Scientist: What surface does the binder cover on this target, a bacterial uracil DNA glycosylase superfamily protein?

The target sequence is MKTIEEKENELFTLWESEFEKNGDSGFCRDGLIFNGALYNEDQNRHSGNQEEIWSKAKRKIVFFMKEANDNEGEDYREWWLYARTGKMFFRMIYSWLNGLTIVGPDSRIPSMIAELDKSIPLCIVNAKKKSGGSFANYNEIYDHVNRYKDFLRQQLDIYSPNIIVCGGSRKMADIAKALYGDVIDFVKMEGSNWIWYSVEKKLILIDSYHPSAPGITNEEKYDTLIEHFQKFLRLNKFDL

The starting nanobody is EVQLVESGGGLVQAGGSLRLSCVASGIDLDNIPLAWYRQPPGNERDWVATILAGGIFYADSVKGRFTVSRDNAKNTLYLQMNSLEPEDTATYYCWDGLIGIWGQGTLVTVSS

A model of the two together, with the target as the first chain:
Amino acid sequence: MKTIEEKENELFTLWESEFEKNGDSGFCRDGLIFNGALYNEDQNRHSGNQEEIWSKAKRKIVFFMKEANDNEGEDYREWWLYARTGKMFFRMIYSWLNGLTIVGPDSRIPSMIAELDKSIPLCIVNAKKKSGGSFANYNEIYDHVNRYKDFLRQQLDIYSPNIIVCGGSRKMADIAKALYGDVIDFVKMEGSNWIWYSVEKKLILIDSYHPSAPGITNEEKYDTLIEHFQKFLRLNKFDL
Amino acid sequence: EVQLVESGGGLVQAGGSLRLSCVASGIDLDNIPLAWYRQPPGNERDWVATILAGGIFYADSVKGRFTVSRDNAKNTLYLQMNSLEPEDTATYYCWDGLIGIWGQGTLVTVSS
């Protein structure tokens, strides 16, 4: 049986070839974060327990973002672990990840914990595999997604997610819905503009703030996302 | 079959101490995200503490009075509760954040 990493690498090899054919360059690999660096001090060692804990996790959580904002051609599965400390964007993602993992169906919201931990798997997928500038150009993002739609959908299928956190405006949630449009007719959760779900596929989409969204505190970003997720859990549509 | 079983609850006077245990079967607690929650009578469950491989994080209401520890050899999570107050009266639950299950709970009653 192929590992997640093997499936990712095979897909990325084909996708990178298609990049070259289309005159695109600077492909950034991403996905399930290698957590070997959390186990030991070898900064280049990516083997860890990320595949084991992913397979066991009831809540398989994918963070779906627009694009990488830094160096072209990086593998963000490993780069992420070395570059993540101190950046507000990543600390917000860690906070949501920890909250979504720990919050129970009949519980009050736990405190925000902005730490990456080896006991919780982290998966981040950018819709556009080529890094962008300081401001998002959504025409470029849409064009990229349309060109590589089948690859992007195949990547998401590797993870079999239960939760996709769409960070960066309604546009990211719309992209996620379109990627599944041939197999899922998502249902909007009553009383929420944040949650779309499929009982058959045991999948929810959370239409969330961008992690770095201005004009709102990190605590408010955290509370709001976790509150909407708890509302969904209380509906008991499927075991999550 | 995975189970979490809490024990160690009981009646204690204010200022007293209790130690709760959560014993797991069917799953290894080593390097699993865990939590303690409590449900006061007639209320929703409240978060008490989160236990990650990298550290233990407490609710403000229990900091300095409650201490969590994990004994992986015994597959057991502990909650040491000191300086108990009547508002600590609740049914206490452990939570497995990886597979998403609760224990059955253990009742702690703190008399004034």

Colleague: Mostly loops and adjoining helix residues: a stretch from target T101 to P121, a patch from I53 to K58, and R234. Numbering is sequential along each chain, with no antibody scheme. All structures here, and every gain, loss or tie, are computed rather than measured.

Scientist: Each round mutates the best binder so far, the reference. What does L98F do in CDR3?

Colleague: Predicted affinity decreases sharply. Leucine rests against target K56 and A57 and forms a backbone hydrogen bond with K58. Phenylalanine keeps these and adds target I53 and P121, so the contacts don't explain the loss.

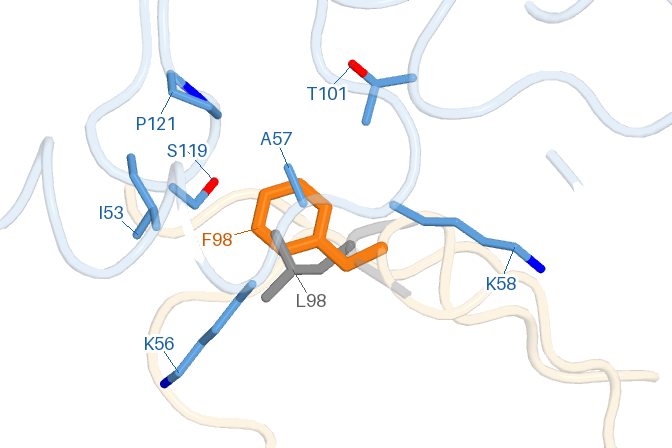
L98F beside target K56, A57 and P121, with the old side chain gray, the new one orange and target residues blue. These views use one predicted model apiece and draw its polar contacts as dashes; the text follows the consensus of the predictions, so the two can differ.

Scientist: And I99F, next door?

Colleague: It ranks lower. The ring lies against target K56, but the backbone hydrogen bond to K58 disappears, apparently a poor trade.

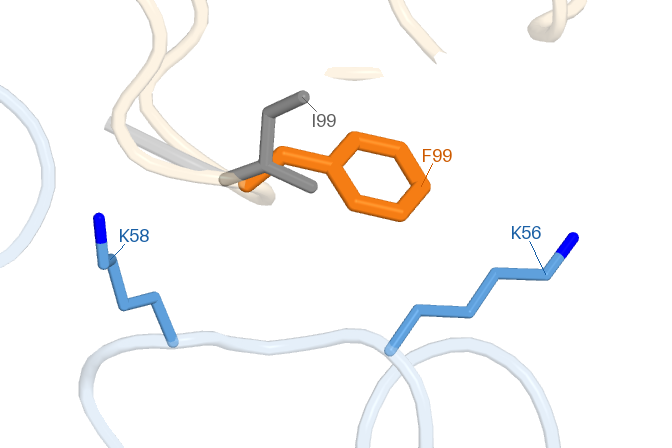
I99F with target K56 and K58.

Scientist: What if I99F comes with P33V in CDR1?

Colleague: The pair comes out far behind in the prediction, with no reliable pose. Binder P33 sits against target T101, S119 and I120. Its rigid ring may help shape the loop, but P33V is not tried alone.

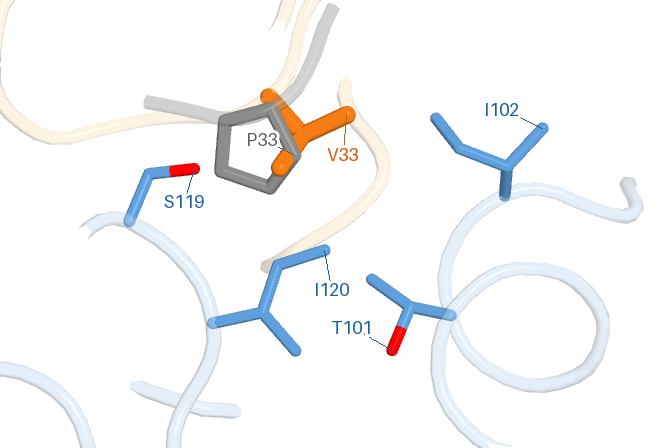
P33V laid onto the earlier design's pose, with target T101, S119 and I120.

Scientist: How about L52G with G54R in CDR2?

Colleague: Predicted binding is greatly reduced, and the binder cannot be placed with confidence. In the reference, both positions meet target D117, L52 by packing and G54 by a backbone hydrogen bond. Glycine removes the leucine's bulk and may loosen the loop, though either mutation could contribute.

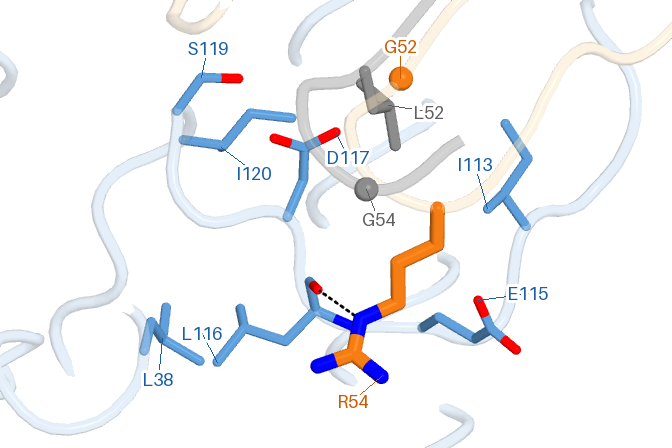
L52G and G54R around target L116 and D117.

Scientist: What happens with W95Q in CDR3?

Colleague: Predicted affinity decreases. Tryptophan covers target I102, G104 and P105 and hydrogen-bonds to the I102 backbone. Glutamine keeps only the bond, suggesting that nonpolar contact matters here. Binder P33 also loses target T101, and binder L98 loses K56.

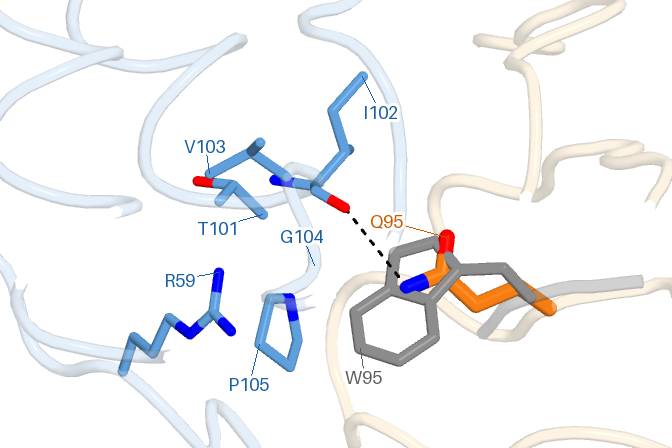
W95Q near target I102, G104 and P105.

Scientist: And G54R together with W95L?

Colleague: This pair ranks higher and becomes the reference. Binder R54 keeps the backbone bond to target D117 and adds a hydrogen bond to the L116 backbone. Binder L95 gives up the tryptophan's bond and wider coverage but still touches target I102. Binder L98 also gains target I53, and I99 gains K56. Arginine plausibly suits this acidic loop, but neither mutation can be credited alone.

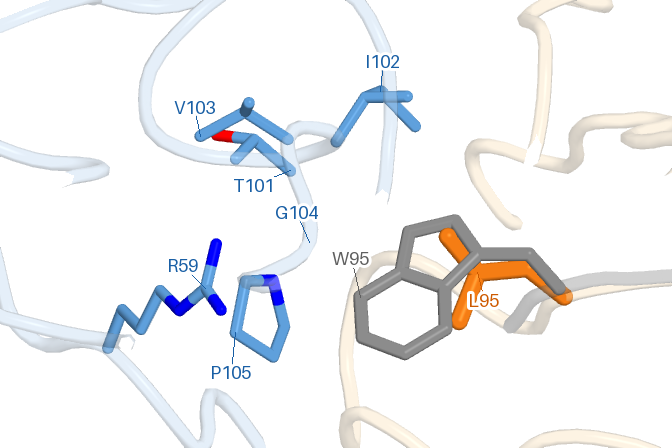
W95L near target I102, G104 and P105.

Scientist: What about I32L in CDR1?

Colleague: Predicted binding is essentially unchanged, so the reference stays. Either side chain only grazes target S119. Binder L95 loses its contact with target I102 at no evident cost.

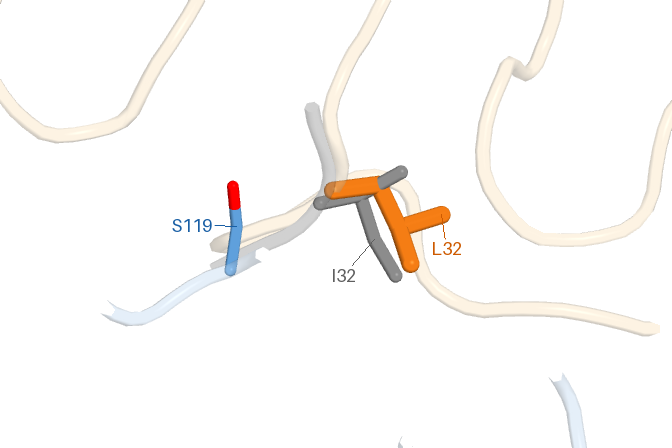
I32L beside target S119.

Scientist: And I32S?

Colleague: It is predicted to be advantageous and is carried forward. Serine also just brushes target S119, so the contacts offer no explanation. A small polar residue may suit this edge position better than a greasy one.

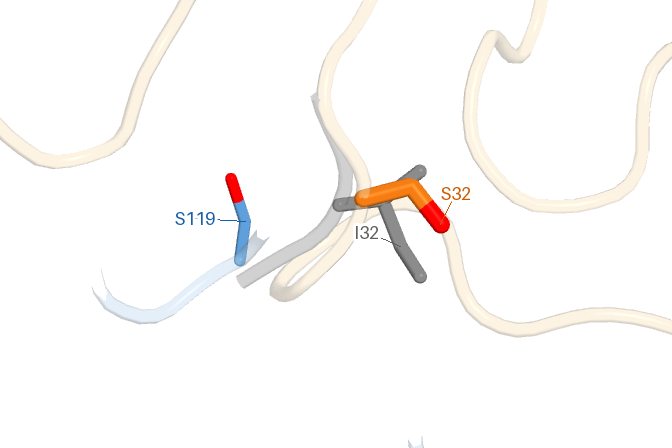
I32S beside target S119.

Scientist: What comes of A53Y in CDR2 with L98W?

Colleague: They rank far lower, and no dependable pose emerges. Binder A53 bonds through its backbone to target D117 and touches K118, while binder L98 lies against target I53, K56 and A57. Large rings could crowd either site.

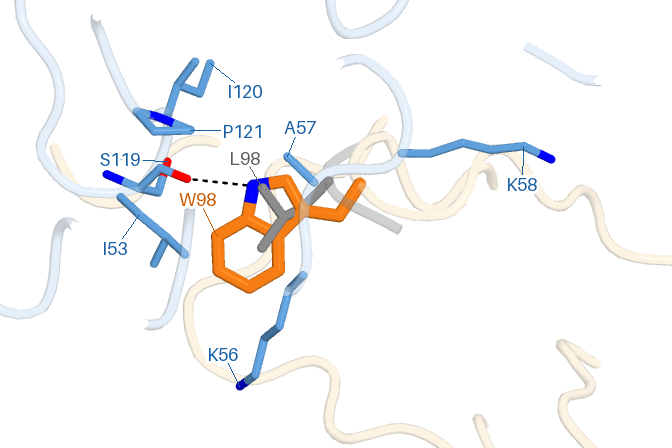
L98W near target I53, K56 and A57.

Scientist: How does P33S fare with L52Q?

Colleague: Predicted affinity decreases steeply. Binder S33 keeps target I120 but loses S119, which gains a backbone bond from binder S32. Binder Q52 stays against target D117 and adds a hydrogen bond to N98. Meanwhile binder A35 loses target I102, and R54 loses its packing against D117 and a salt bridge with E115. The new polar bonds apparently cannot compensate.

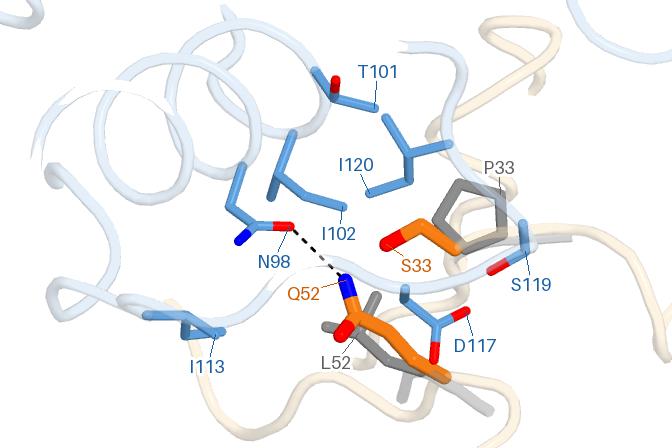
P33S and L52Q with target N98, D117, S119 and I120.

Scientist: What does A35V do in CDR1?

Colleague: Predicted binding is improved, making this the reference. Both residues touch target I102, and valine's extra methyl groups probably fit that hydrophobic side chain more snugly. Binder L98 gains target P121, although binder Y37 stops packing against I102 and R54 loses the E115 salt bridge.

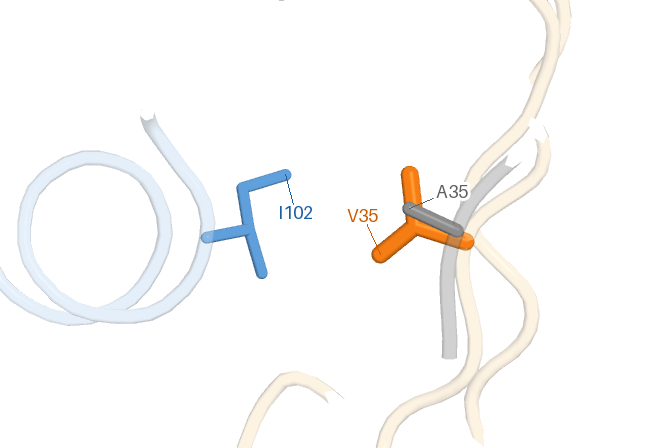
A35V against target I102.

Scientist: And L52V?

Colleague: That is predicted to be highly damaging. Valine touches target D117 just as leucine does, so the contacts don't show why. Its shorter reach or its branching near the backbone may matter.

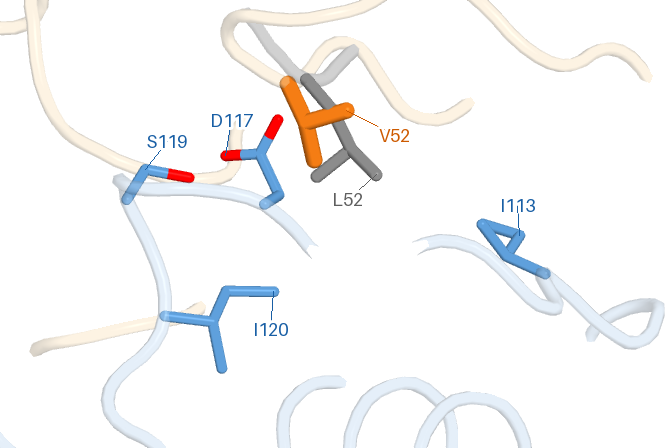
L52V near target D117 and I120.

Scientist: What about D30A in CDR1 with G97R in CDR3?

Colleague: The variant comes out far behind in the prediction. Position 30 loses only a glancing contact with target K118. Where glycine skims target T101 and I102, arginine packs against both and I120, hydrogen-bonds to N98 and T101, and forms a salt bridge with D117. Yet binder A53 and R54 both lose their backbone bonds to D117, so the arginine may be displacing CDR2.

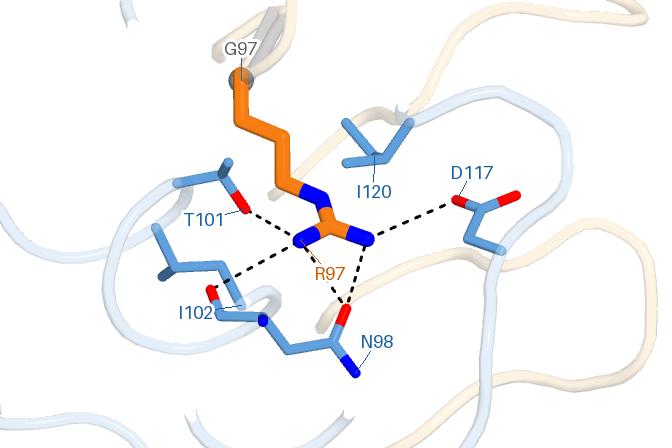
G97R among target N98, T101, I102 and D117.

Scientist: And G97Q with L98W?

Colleague: Predicted binding is reduced. Binder Q97 hydrogen-bonds to target N98 and T101. Binder W98 keeps the leucine's contacts, bonds to the target I53 backbone and spreads onto W54, T101 and I120. Despite some gains elsewhere, binder V35 loses target I102, A53 loses K118 and R45 loses D106. The added bulk may shift the rest of the binder.

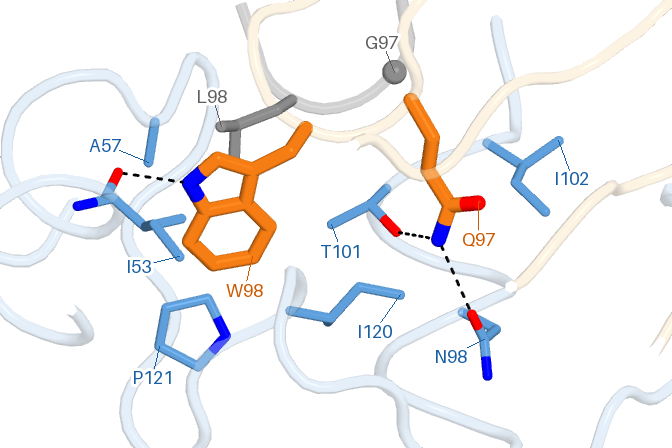
G97Q and L98W with target I53, N98, T101 and I120.

Scientist: How does L98F do on the current reference?

Colleague: Predicted affinity again decreases sharply. The ring keeps leucine's contacts and adds target K56, T101, S119 and I120, while binder R45 loses target D106. That small loss hardly explains the drop, but touching more residues evidently need not mean fitting better.

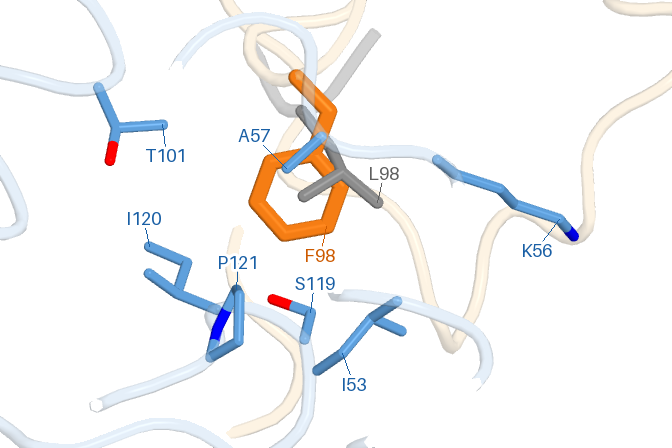
L98F among target I53, A57, I120 and P121.

Scientist: What about L52I?

Colleague: It ranks lower, although contact with target D117 persists. Isoleucine matches leucine in size but branches next to the backbone, as valine does, which suggests shape matters here.

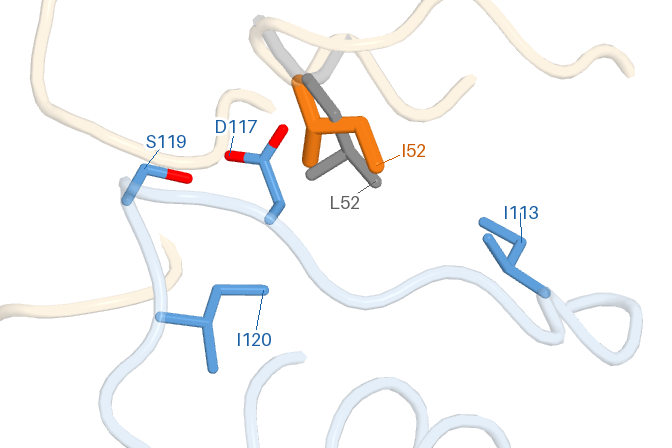
L52I near target D117 and I120.

Scientist: And G100R in CDR3?

Colleague: It is predicted to be tolerated, with no clear gain, so the reference stays. Glycine makes only faint contact with target K58. Arginine packs against K58 and R59 and hydrogen-bonds to the target backbone at T101 and I102, but its positive charge near R59 may cancel the benefit.

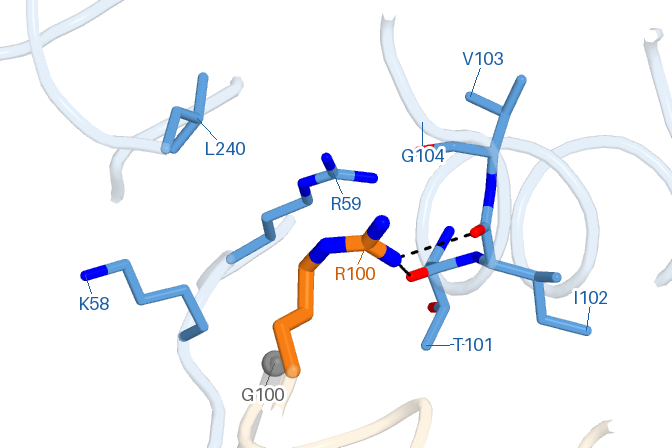
G100R near target K58, R59, T101 and I102.

Scientist: Which design is best overall?

Colleague: The one carrying I32S, A35V, G54R and W95L. It ranks far higher than the start, and its interface is confidently predicted.

Its sequence is EVQLVESGGGLVQAGGSLRLSCVASGIDLDNSPLVWYRQPPGNERDWVATILARGIFYADSVKGRFTVSRDNAKNTLYLQMNSLEPEDTATYYCLDGLIGIWGQGTLVTVSS

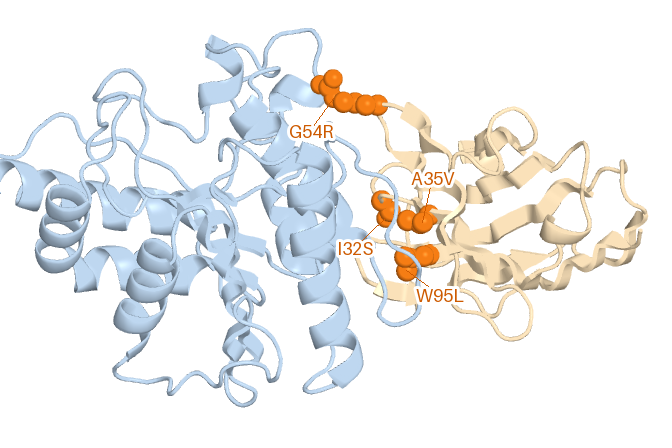
The final complex, with the target pale blue, the binder pale orange and side chains that differ from the start as orange spheres.

Scientist: So what does this target want from a binder?

Colleague: The predictions favor modest hydrophobic side chains and preserved backbone hydrogen bonds. Target I102 takes binder V35 and T50, with Y37 bonding to its backbone. Target D117 takes L52 and the backbones of binder A53 and R54. Binder L98 fits against target I53, A57 and P121 and bonds to the K58 backbone, while binder P33 rests on target S119 and I120.

The unmutated framework also carries much of the modelled interface. Binder E44, R45 and D46 form salt bridges with target R234, D106 and R108, respectively, and binder W47 covers target P110 and S111.

In the binder, the predictions favor serine at 32, arginine at 54 paired with leucine at 95, and leucine's particular shape at 52. They disfavor phenylalanine at 98 or 99 and glutamine at 95. Replacing P33, enlarging A53 or G97, and putting tryptophan at 98 also look risky, though these are seen only in pairs. Here, extra contacts from a bulky side chain are a poor guide to predicted affinity.